Editing a minibinder against a Chlorella thioredoxin domain-containing protein

Target, a thioredoxin domain-containing protein from Chlorella (possibly one domain of it): MGAALSSQGYDGQSQLGAKLASKQPLLVAFMSPQCGLCASLRPALTEVTRQMASSGSNCRTQVAFLNAQQDKLWAPEMLAFSIETVPCFVLLDSSGRAVCKTPPPRGRQQMEAALREMAEHADTLARR

Starting binder: MSEEEKEMYKIMDKYAKKILKLAEEKPAEEYAEIVILIYPLRLKFFSELSDNFDMKNPKTKKIIKKVYNEFLEFSHDVVEAKANQ

A model of the two together, with the target as the first chain:
């Protein structure tokens, strides 16, 4: 997708729809630009994204970045996944069904570990 | 079941029928187009629920969440069936 993303590296609805159509697992990241913990997780998220892209599987888990401050835009997803705090990551299988969600954030190390576990789960889903 | 919940399921049935029609009309080779067209239907269903029922009422919101998640599960079943054809 081009450099004209609506919120500097965040996906819009059409981009999410296209990623849902990929037949791949999808990691959905609910984050906020004004969230310090979200900012501190960017290196780990980048690493996980690279790891999923280079896993050697035939499938590549997609990543969607949703700006949780756009609460009217994402109300359907946030209600469906019970998104109450950010950062929050939800793993969807290749049919779009939510299979797991990270726990409430308590700190960077806890969320980094949760994110790495989710990436391993995504690799397993990609091989099925 | 409350009259409010019955009305929500009537709305759901309208959109579920649209999804089934889409899936019947398009071959499995058009999987990506089916998913792309289903996603706006999910959003329209949610919008109709939020427009006709009070999302600020916690009891009503809980029912909406239940009905919406049932619709999503139905939608995923349709998508999954297409992927496996």
């Amino acid at each position: 997708m081009g450099a004209a993303l609506s919120s500097q590296g965040y996906d819009g609805q059409s981009q999410l729809g296209a990623k849902l159509a990929s037949k791949q697992p999808l990691l959905v990241a609910f984050m906020s630009p004004q969230c310090g913990l979200c900012a501190s997780l960017r290196p780990a998220l980048t690493e996980v994204t690279r790891q999923m892209a280079s896993s050697g599987s035939n499938c590549r888990t997609q990543v969607a970045f949703l700006n949780a401050q756009q609460d009217k835009l994402w109300a359907p997803e946030m209600l469906a996944f019970s998104i109450e705090t950010v950062p929050c990551f939800v793993l969807l299988d290749s049919s779009g069904r939510a299979v797991c969600k990270t726990p409430p954030p308590r700190g960077r190390q806890q969320m980094e570990a949760a994110l790495r576990e989710m990436a391993e789960h995504a690799d397993t889903l990609a091989r099925r | 079941m409350s009259e409010e919940e019955k009305e929500m399921y009537k709305i759901m049935d309208k959109y579920a029928k649209k999804i089934l029609k889409l899936a019947e009309e398009k071959p499995a080779e058009e999987y990506a187009e089916i998913v792309i067209l289903i996603y706006p239907l999910r959003l329209k269903f949610f919008s109709e629920l939020s427009d006709n029922f009070d999302m600020k009422n916690p009891k009503t919101k809980k029912i909406i969440k239940k009905v919406y998640n049932e619709f999503l599960e139905f939608s995923h079943d349709v998508v999954e069936a297409k992927a496996n054809q």

All structures and binding outcomes here are predicted by a model, and none is measured.

What do Y31R, Y39K and F46D do to the starting binder? In its second helix, Y31 touches target K23 and hydrogen-bonds to the S94 backbone. Y39 lies against target Q13, L16, G17 and L20 and hydrogen-bonds to E77, while F46 covers target A75, P76 and L79.

Result: Computed binding falls sharply, and the model finds no reliable pose. Charged side chains probably suit these largely nonpolar surfaces poorly, though no single edit can be blamed. The starting design stays.

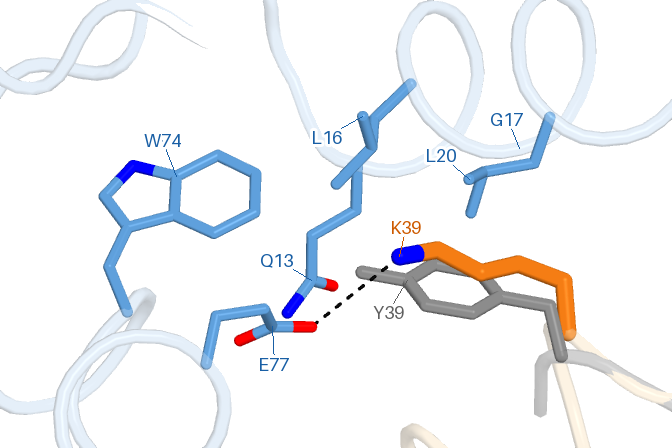
Y39K (old side chain gray, new one orange) beside target Q13, L16, L20 and E77 (blue). The close-ups each come from a single predicted structure, whose polar contacts are dashed; only those that persist from model to model count as bonds in the text.

How does Y68L fare? Binder Y68, in the third helix, rests on target P76 and A80.

Result: Predicted binding is reduced, so the edit is dropped. Leucine keeps those contacts and reaches target L79, and binder N69 meets A80, while binder Y31 loses its backbone hydrogen bond. The contacts give no clear reason, but tyrosine may fit this spot more closely.

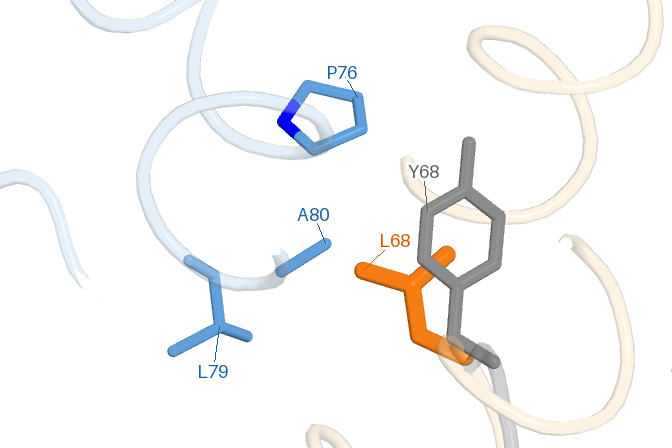
Y68L with target P76, L79 and A80.

What about Y31M with L43Y? Binder Y31 contacts target K23 and S94, and L43, in the second helix, touches target Q13 and P76.

Result: The predicted effect is negative, and neither edit is kept. Y43 adds a hydrogen bond to target E77, but M31 only grazes K23 and binder Y39 slips off Q13. The weakened packing may outweigh the new bond.

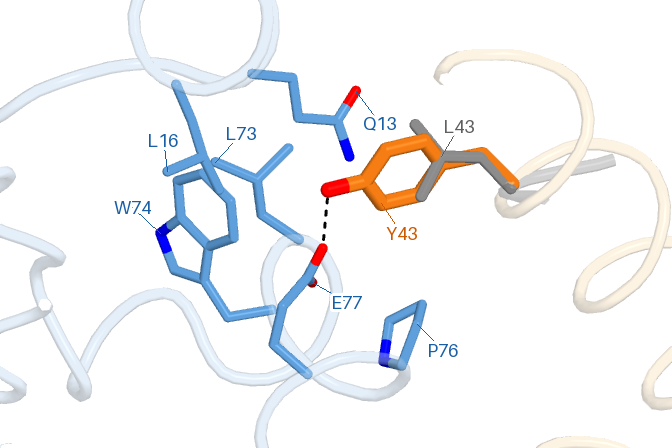
L43Y with target Q13, P76 and E77.

What follows from Y39L, F46L and E73R? The binder's two rings cover the target around L20 and P76, and its E73, in the third helix, forms a salt bridge with target R97.

Result: The variant is much less likely to bind, by the model, and is discarded. No dependable pose emerges. Leucine offers less surface than either ring, and an arginine could repel target R97.

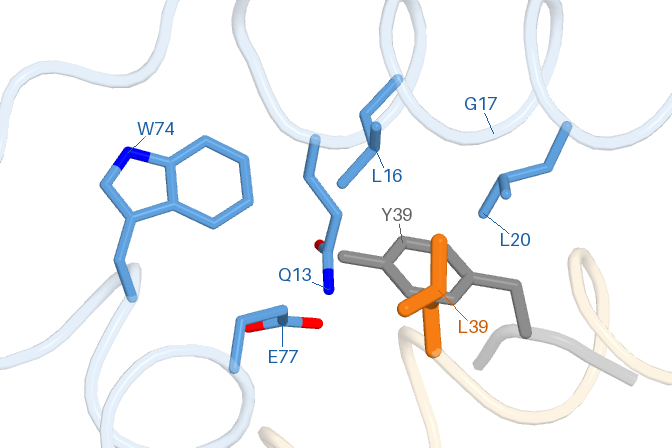
Y39L with target Q13, L16, L20 and E77.

And Y39L with F46V and E73L? The same binder rings and the same partner of target R97 are replaced, this time all by aliphatic side chains.

Result: Computed binding again drops steeply, with no convincing pose, and the starting design stands. No like charge is introduced here, so lost ring packing, the lost salt bridge or both may be enough.

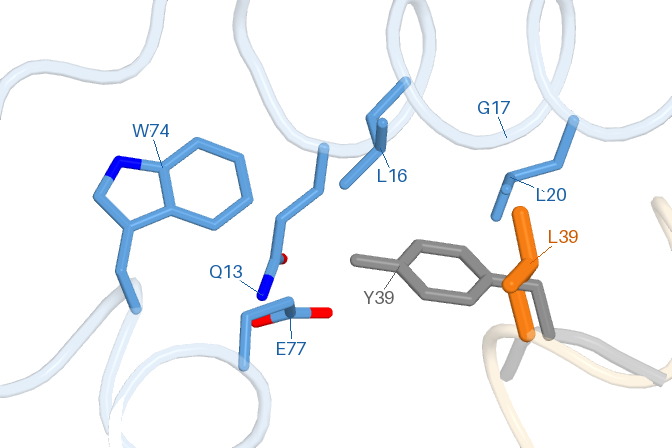
Y39L, laid onto the earlier design's pose, with target Q13, L16, L20 and E77.

How do N69M and H76N fare? In the binder's third helix, N69 brushes target A80, while H76 lies against target G96 and R97 and hydrogen-bonds to the backbone of S95 and G96.

Result: The predicted effect is strongly negative, and both edits are dropped. With no trustworthy pose, the contacts cannot show whether one edit or the pair is responsible.

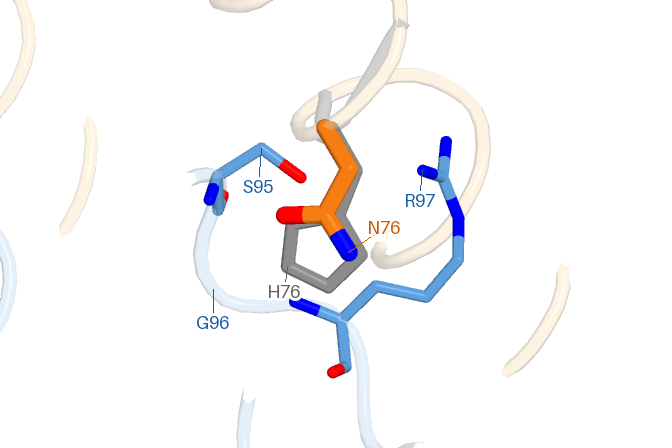
H76N, laid onto the earlier design's pose, with target S95, G96 and R97.

What happens with L43Q, H76N and E80D? Binder L43 touches target Q13 and P76, H76 meets the target's S95 to R97 loop, and E80, in the third helix, pairs with R97.

Result: Predicted binding is greatly reduced, and the variant is set aside. Q43 hydrogen-bonds to target E77 but leaves Q13, N76 touches only R97, and binder Y31 loses its bond to S94. D80 keeps the salt bridge and bonds to target S95. The new polar contacts apparently fail to make up for the losses.

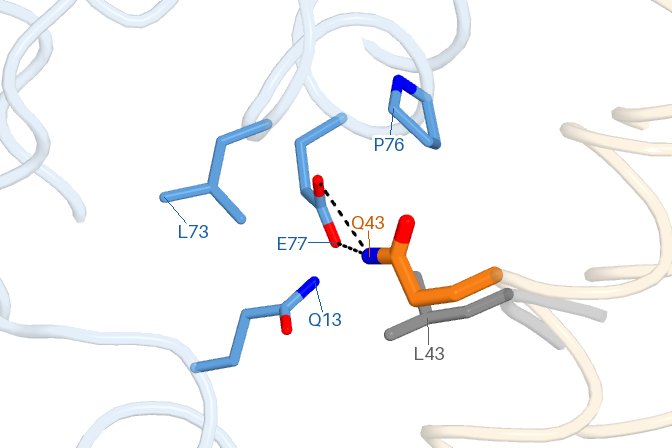
L43Q with target Q13, P76 and E77.

What does F46W do alone? Binder F46 sits on the nonpolar patch formed by target A75, P76 and L79.

Result: Computed binding goes far down, the pose becomes uncertain, and F46 stays. Tryptophan is also aromatic, so the site probably depends on phenylalanine's particular size and shape.

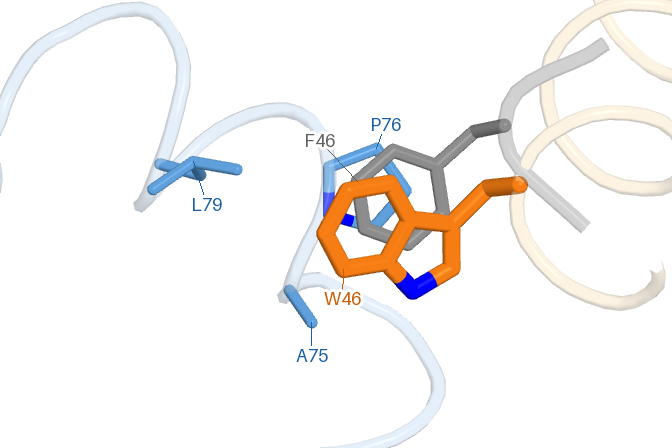
F46W with target A75, P76 and L79.

What about Y31M, F46Y and H76W together? The old binder residues contact target K23 and S94, the patch around P76, and the S95 to R97 loop, respectively.

Result: By the model, this variant is far less likely to bind, and it is not kept. It has no reliable pose. A hydroxyl at position 46 may suit the nonpolar patch badly, but the other edits could also contribute.

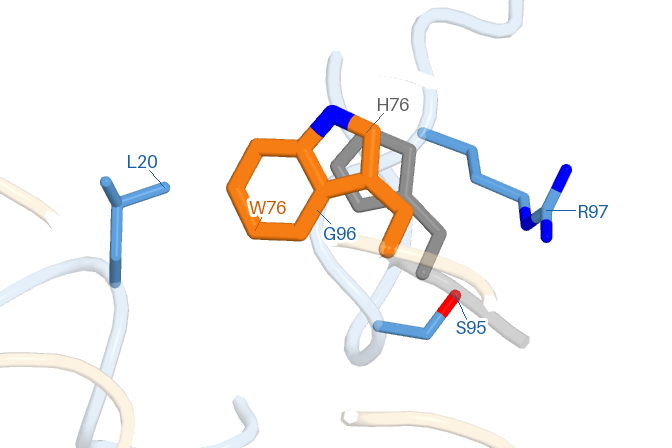
H76W with target S95, G96 and R97.

How do Y68F and V79I fare? Binder Y68 rests on target P76 and A80, and V79, further along the third helix, touches target S95.

Result: Computed binding goes down, leaving the starting design in place. F68 keeps its contacts, but I79 loses S95. Binder R42 gains a salt bridge to target E77, while binder Y31, I36 and Y39 lose contact with S94, A21 and G17, respectively. These scattered changes suggest a shift in how the binder sits.

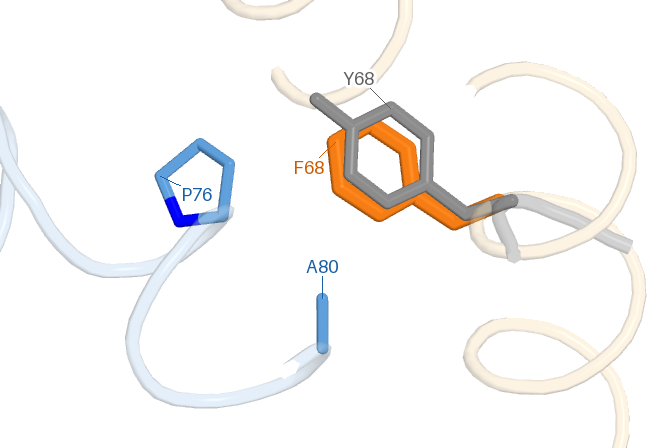
Y68F with target P76 and A80.

What does L43R do? Binder L43 touches target Q13 and P76, close to the acidic E77.

Result: Predicted binding is greatly improved, and this becomes the best design so far. R43 keeps both contacts, adds target L73, hydrogen-bonds to Q13 and the L73 backbone, and forms a salt bridge with E77. Its long stem probably stands in for leucine, while its charged tip satisfies the polar groups nearby.

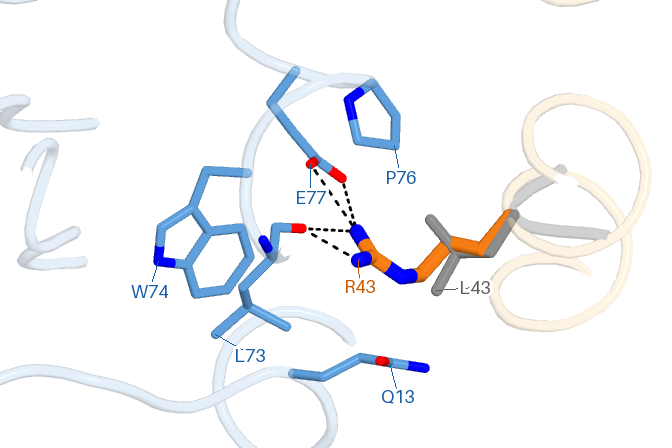
L43R with target Q13, L73, P76 and E77.

With R43 in place, what do E25D and L37Q do? Neither E25, in the binder's first helix, nor L37, in its second, has a lasting contact with the target.

Result: The predicted effect is positive, and both edits join the best design so far. The new residues make no lasting target contact either, so the interface does not explain the gain.

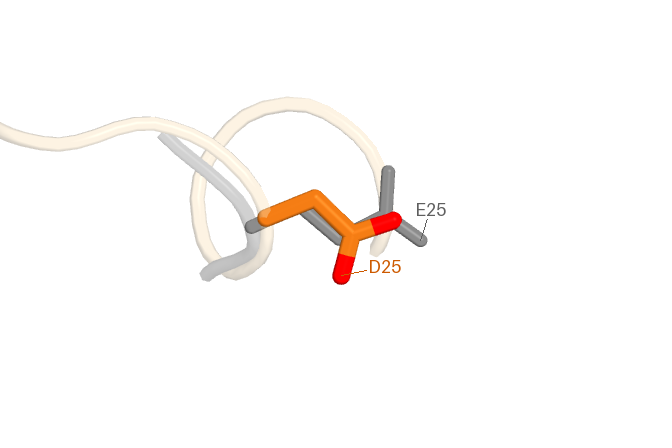
E25D, with no target residue close enough to be drawn.

What follows from R43S and E73D? Binder R43 engages target Q13, L73, P76 and E77, and binder E73 pairs with target R97.

Result: Computed binding drops sharply, and the edits are discarded. S43 hardly reaches Q13 and P76, whereas D73 keeps its salt bridge and binder E80 gains a hydrogen bond to target S95. Losing the arginine's network is the likelier cause.

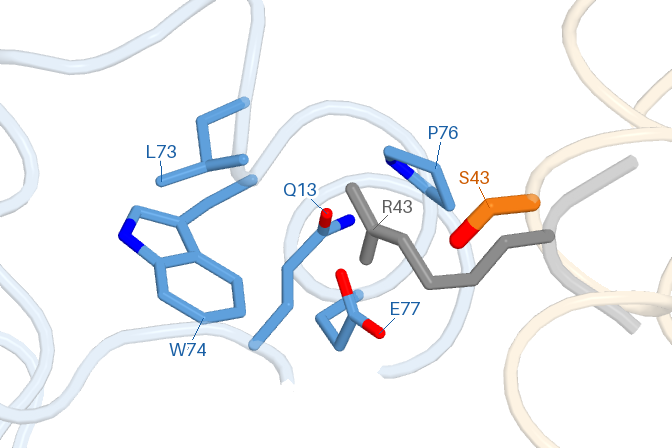
R43S with target Q13, L73, P76 and E77.

How does H76F fare? In the best design so far, binder H76 lies against target G96 and R97 and hydrogen-bonds to the G96 backbone.

Result: Predicted binding is essentially unchanged, and the edit is not adopted. F76 keeps the packing without the hydrogen bond, and binder R43 no longer leans on target L73. The histidine's bond seems dispensable here.

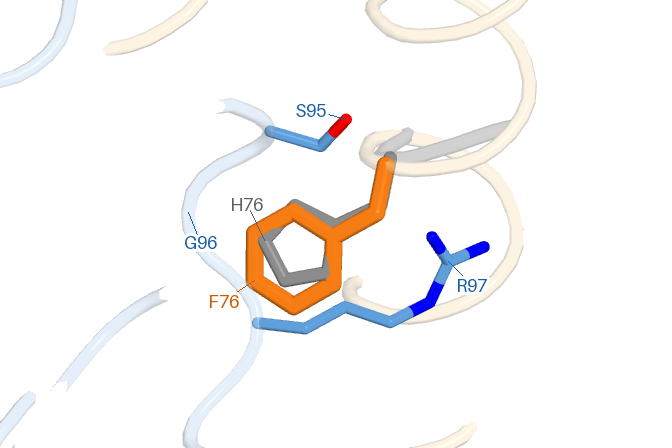
H76F with target S95, G96 and R97.

And K44E with H76N? Binder K44, in the second helix, has no regular target partner, while H76 contacts target G96 and R97.

Result: Computed binding stays about level, and neither edit is carried forward. E44 remains out of contact and N76 touches only R97. Asparagine seems tolerable in this design, so its earlier appearances may owe their losses to the accompanying edits or the different background.

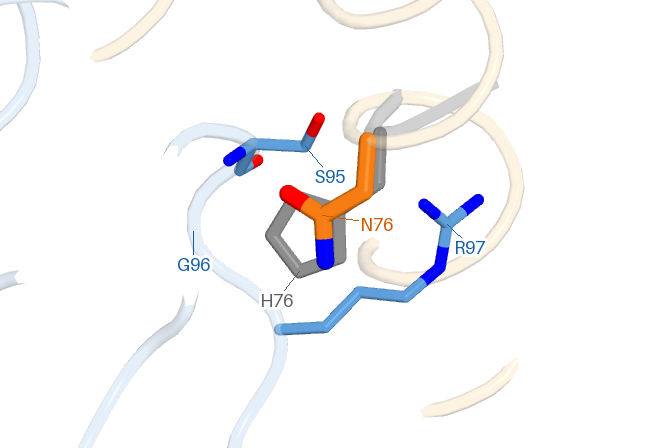
H76N with target S95, G96 and R97.

What does K65A do? Binder K65, in the third helix, runs along target L79 and hydrogen-bonds to S82.

Result: The variant is less likely to bind, by the model, so K65 stays. Alanine still touches L79 but cannot bond to S82, which plausibly explains the loss. Elsewhere, binder L72 meets target A80 and binder R43 stops leaning on L73.

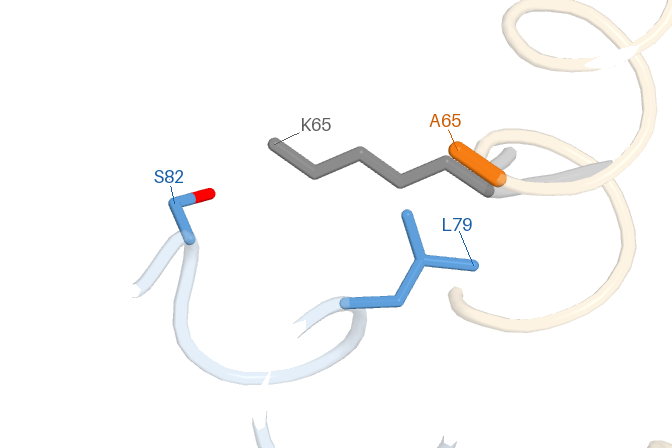
K65A with target L79 and S82.

What happens with R43W, E73D and V79P? Binder R43 bonds to target Q13, L73 and E77, E73 pairs with target R97, and V79 now only skims target S95.

Result: The predicted effect is strongly negative, and the variant is dropped. W43 touches Q13 and P76 without any polar bonds, D73 scarcely reaches R97, and P79 has no stable contact. The lost polar bonds probably matter, and proline may also disturb the helix.

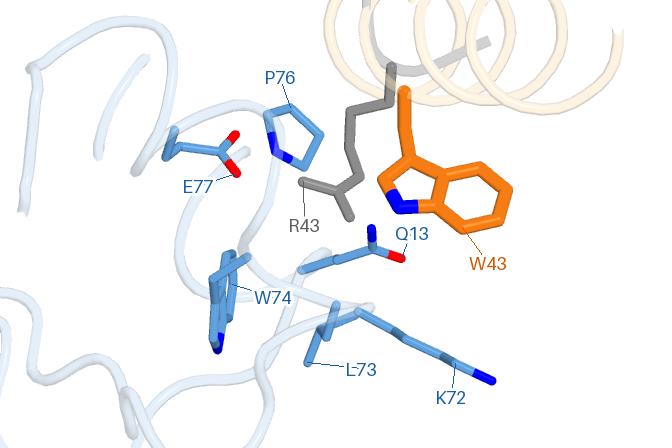
R43W with target Q13, L73, P76 and E77.

What about R43Y, Y68W and E73Y? Binder R43 and E73 form salt bridges with target E77 and R97, and Y68 rests on target P76 and A80.

Result: Predicted binding is much reduced, and none of the edits is kept. Y43 hydrogen-bonds to E77, W68 adds a bond to the P76 backbone, and Y73 only brushes R97. Neutral hydrogen bonds seem a poor exchange for the charge pairs.

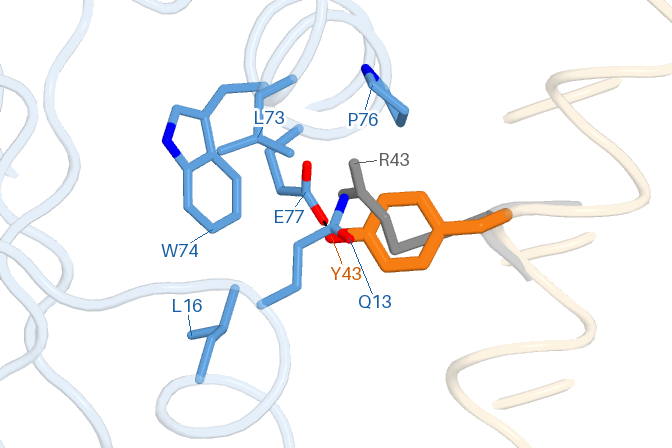
R43Y with target Q13, P76 and E77.

How do P40N, R42S and H76F fare? In the binder's second helix, P40 has no persistent target contact and R42 grazes target L20. Binder H76 contacts target G96 and R97.

Result: Computed binding goes up, and all three edits are kept. N40 lightly touches target Q13, S42 makes no lasting contact, F76 lies against G96 and R97, and binder R43 stops leaning on L73. H76F alone changes little, which points to the other edits or the combination. Removing proline may relax the helix, but the contacts offer no clear explanation.

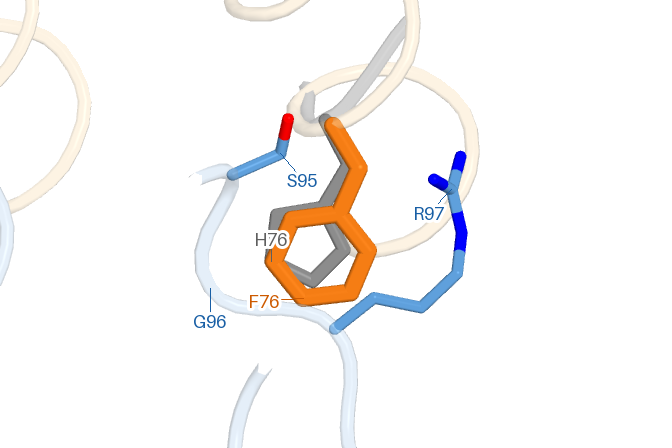
H76F with target S95, G96 and R97.

The best design overall carries E25D, L37Q, P40N, R42S, L43R and H76F. It has a confidently modelled interface and far better predicted binding than the start.

Final binder: MSEEEKEMYKIMDKYAKKILKLAEDKPAEEYAEIVIQIYNLSRKFFSELSDNFDMKNPKTKKIIKKVYNEFLEFSFDVVEAKANQ

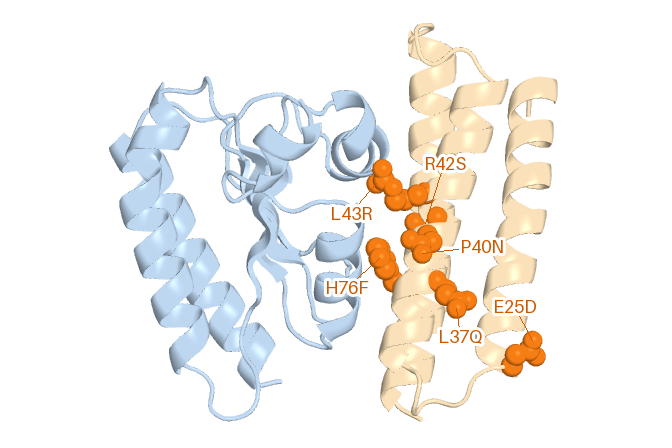
The final complex, with the target pale blue, the binder pale orange and side chains that differ from the start as orange spheres.

For this target, the predictions favor a nonpolar center with well-placed charges around it. Binder V35, I36 and Y39 cover the target helix around L20 and A21, with Y31 on K23 beside them, while F46 and Y68 cover the helix around P76. The clearest preferences, from single edits, are arginine over leucine at binder position 43, reaching target Q13, the L73 backbone and E77; phenylalanine over tryptophan at 46; tyrosine over leucine at 68; and lysine over alanine at 65, reaching target S82.

The predictions also favor keeping binder Y31 and Y39, and the acidic E73, D77 and E80 around target R97, although D77 is never edited and the others change only in combinations. Binder position 76 accepts histidine or phenylalanine, and apparently asparagine. The changes to avoid are charging or shrinking the rings at 31, 39 and 46, enlarging F46, and giving up the salt bridges at 43 and 73.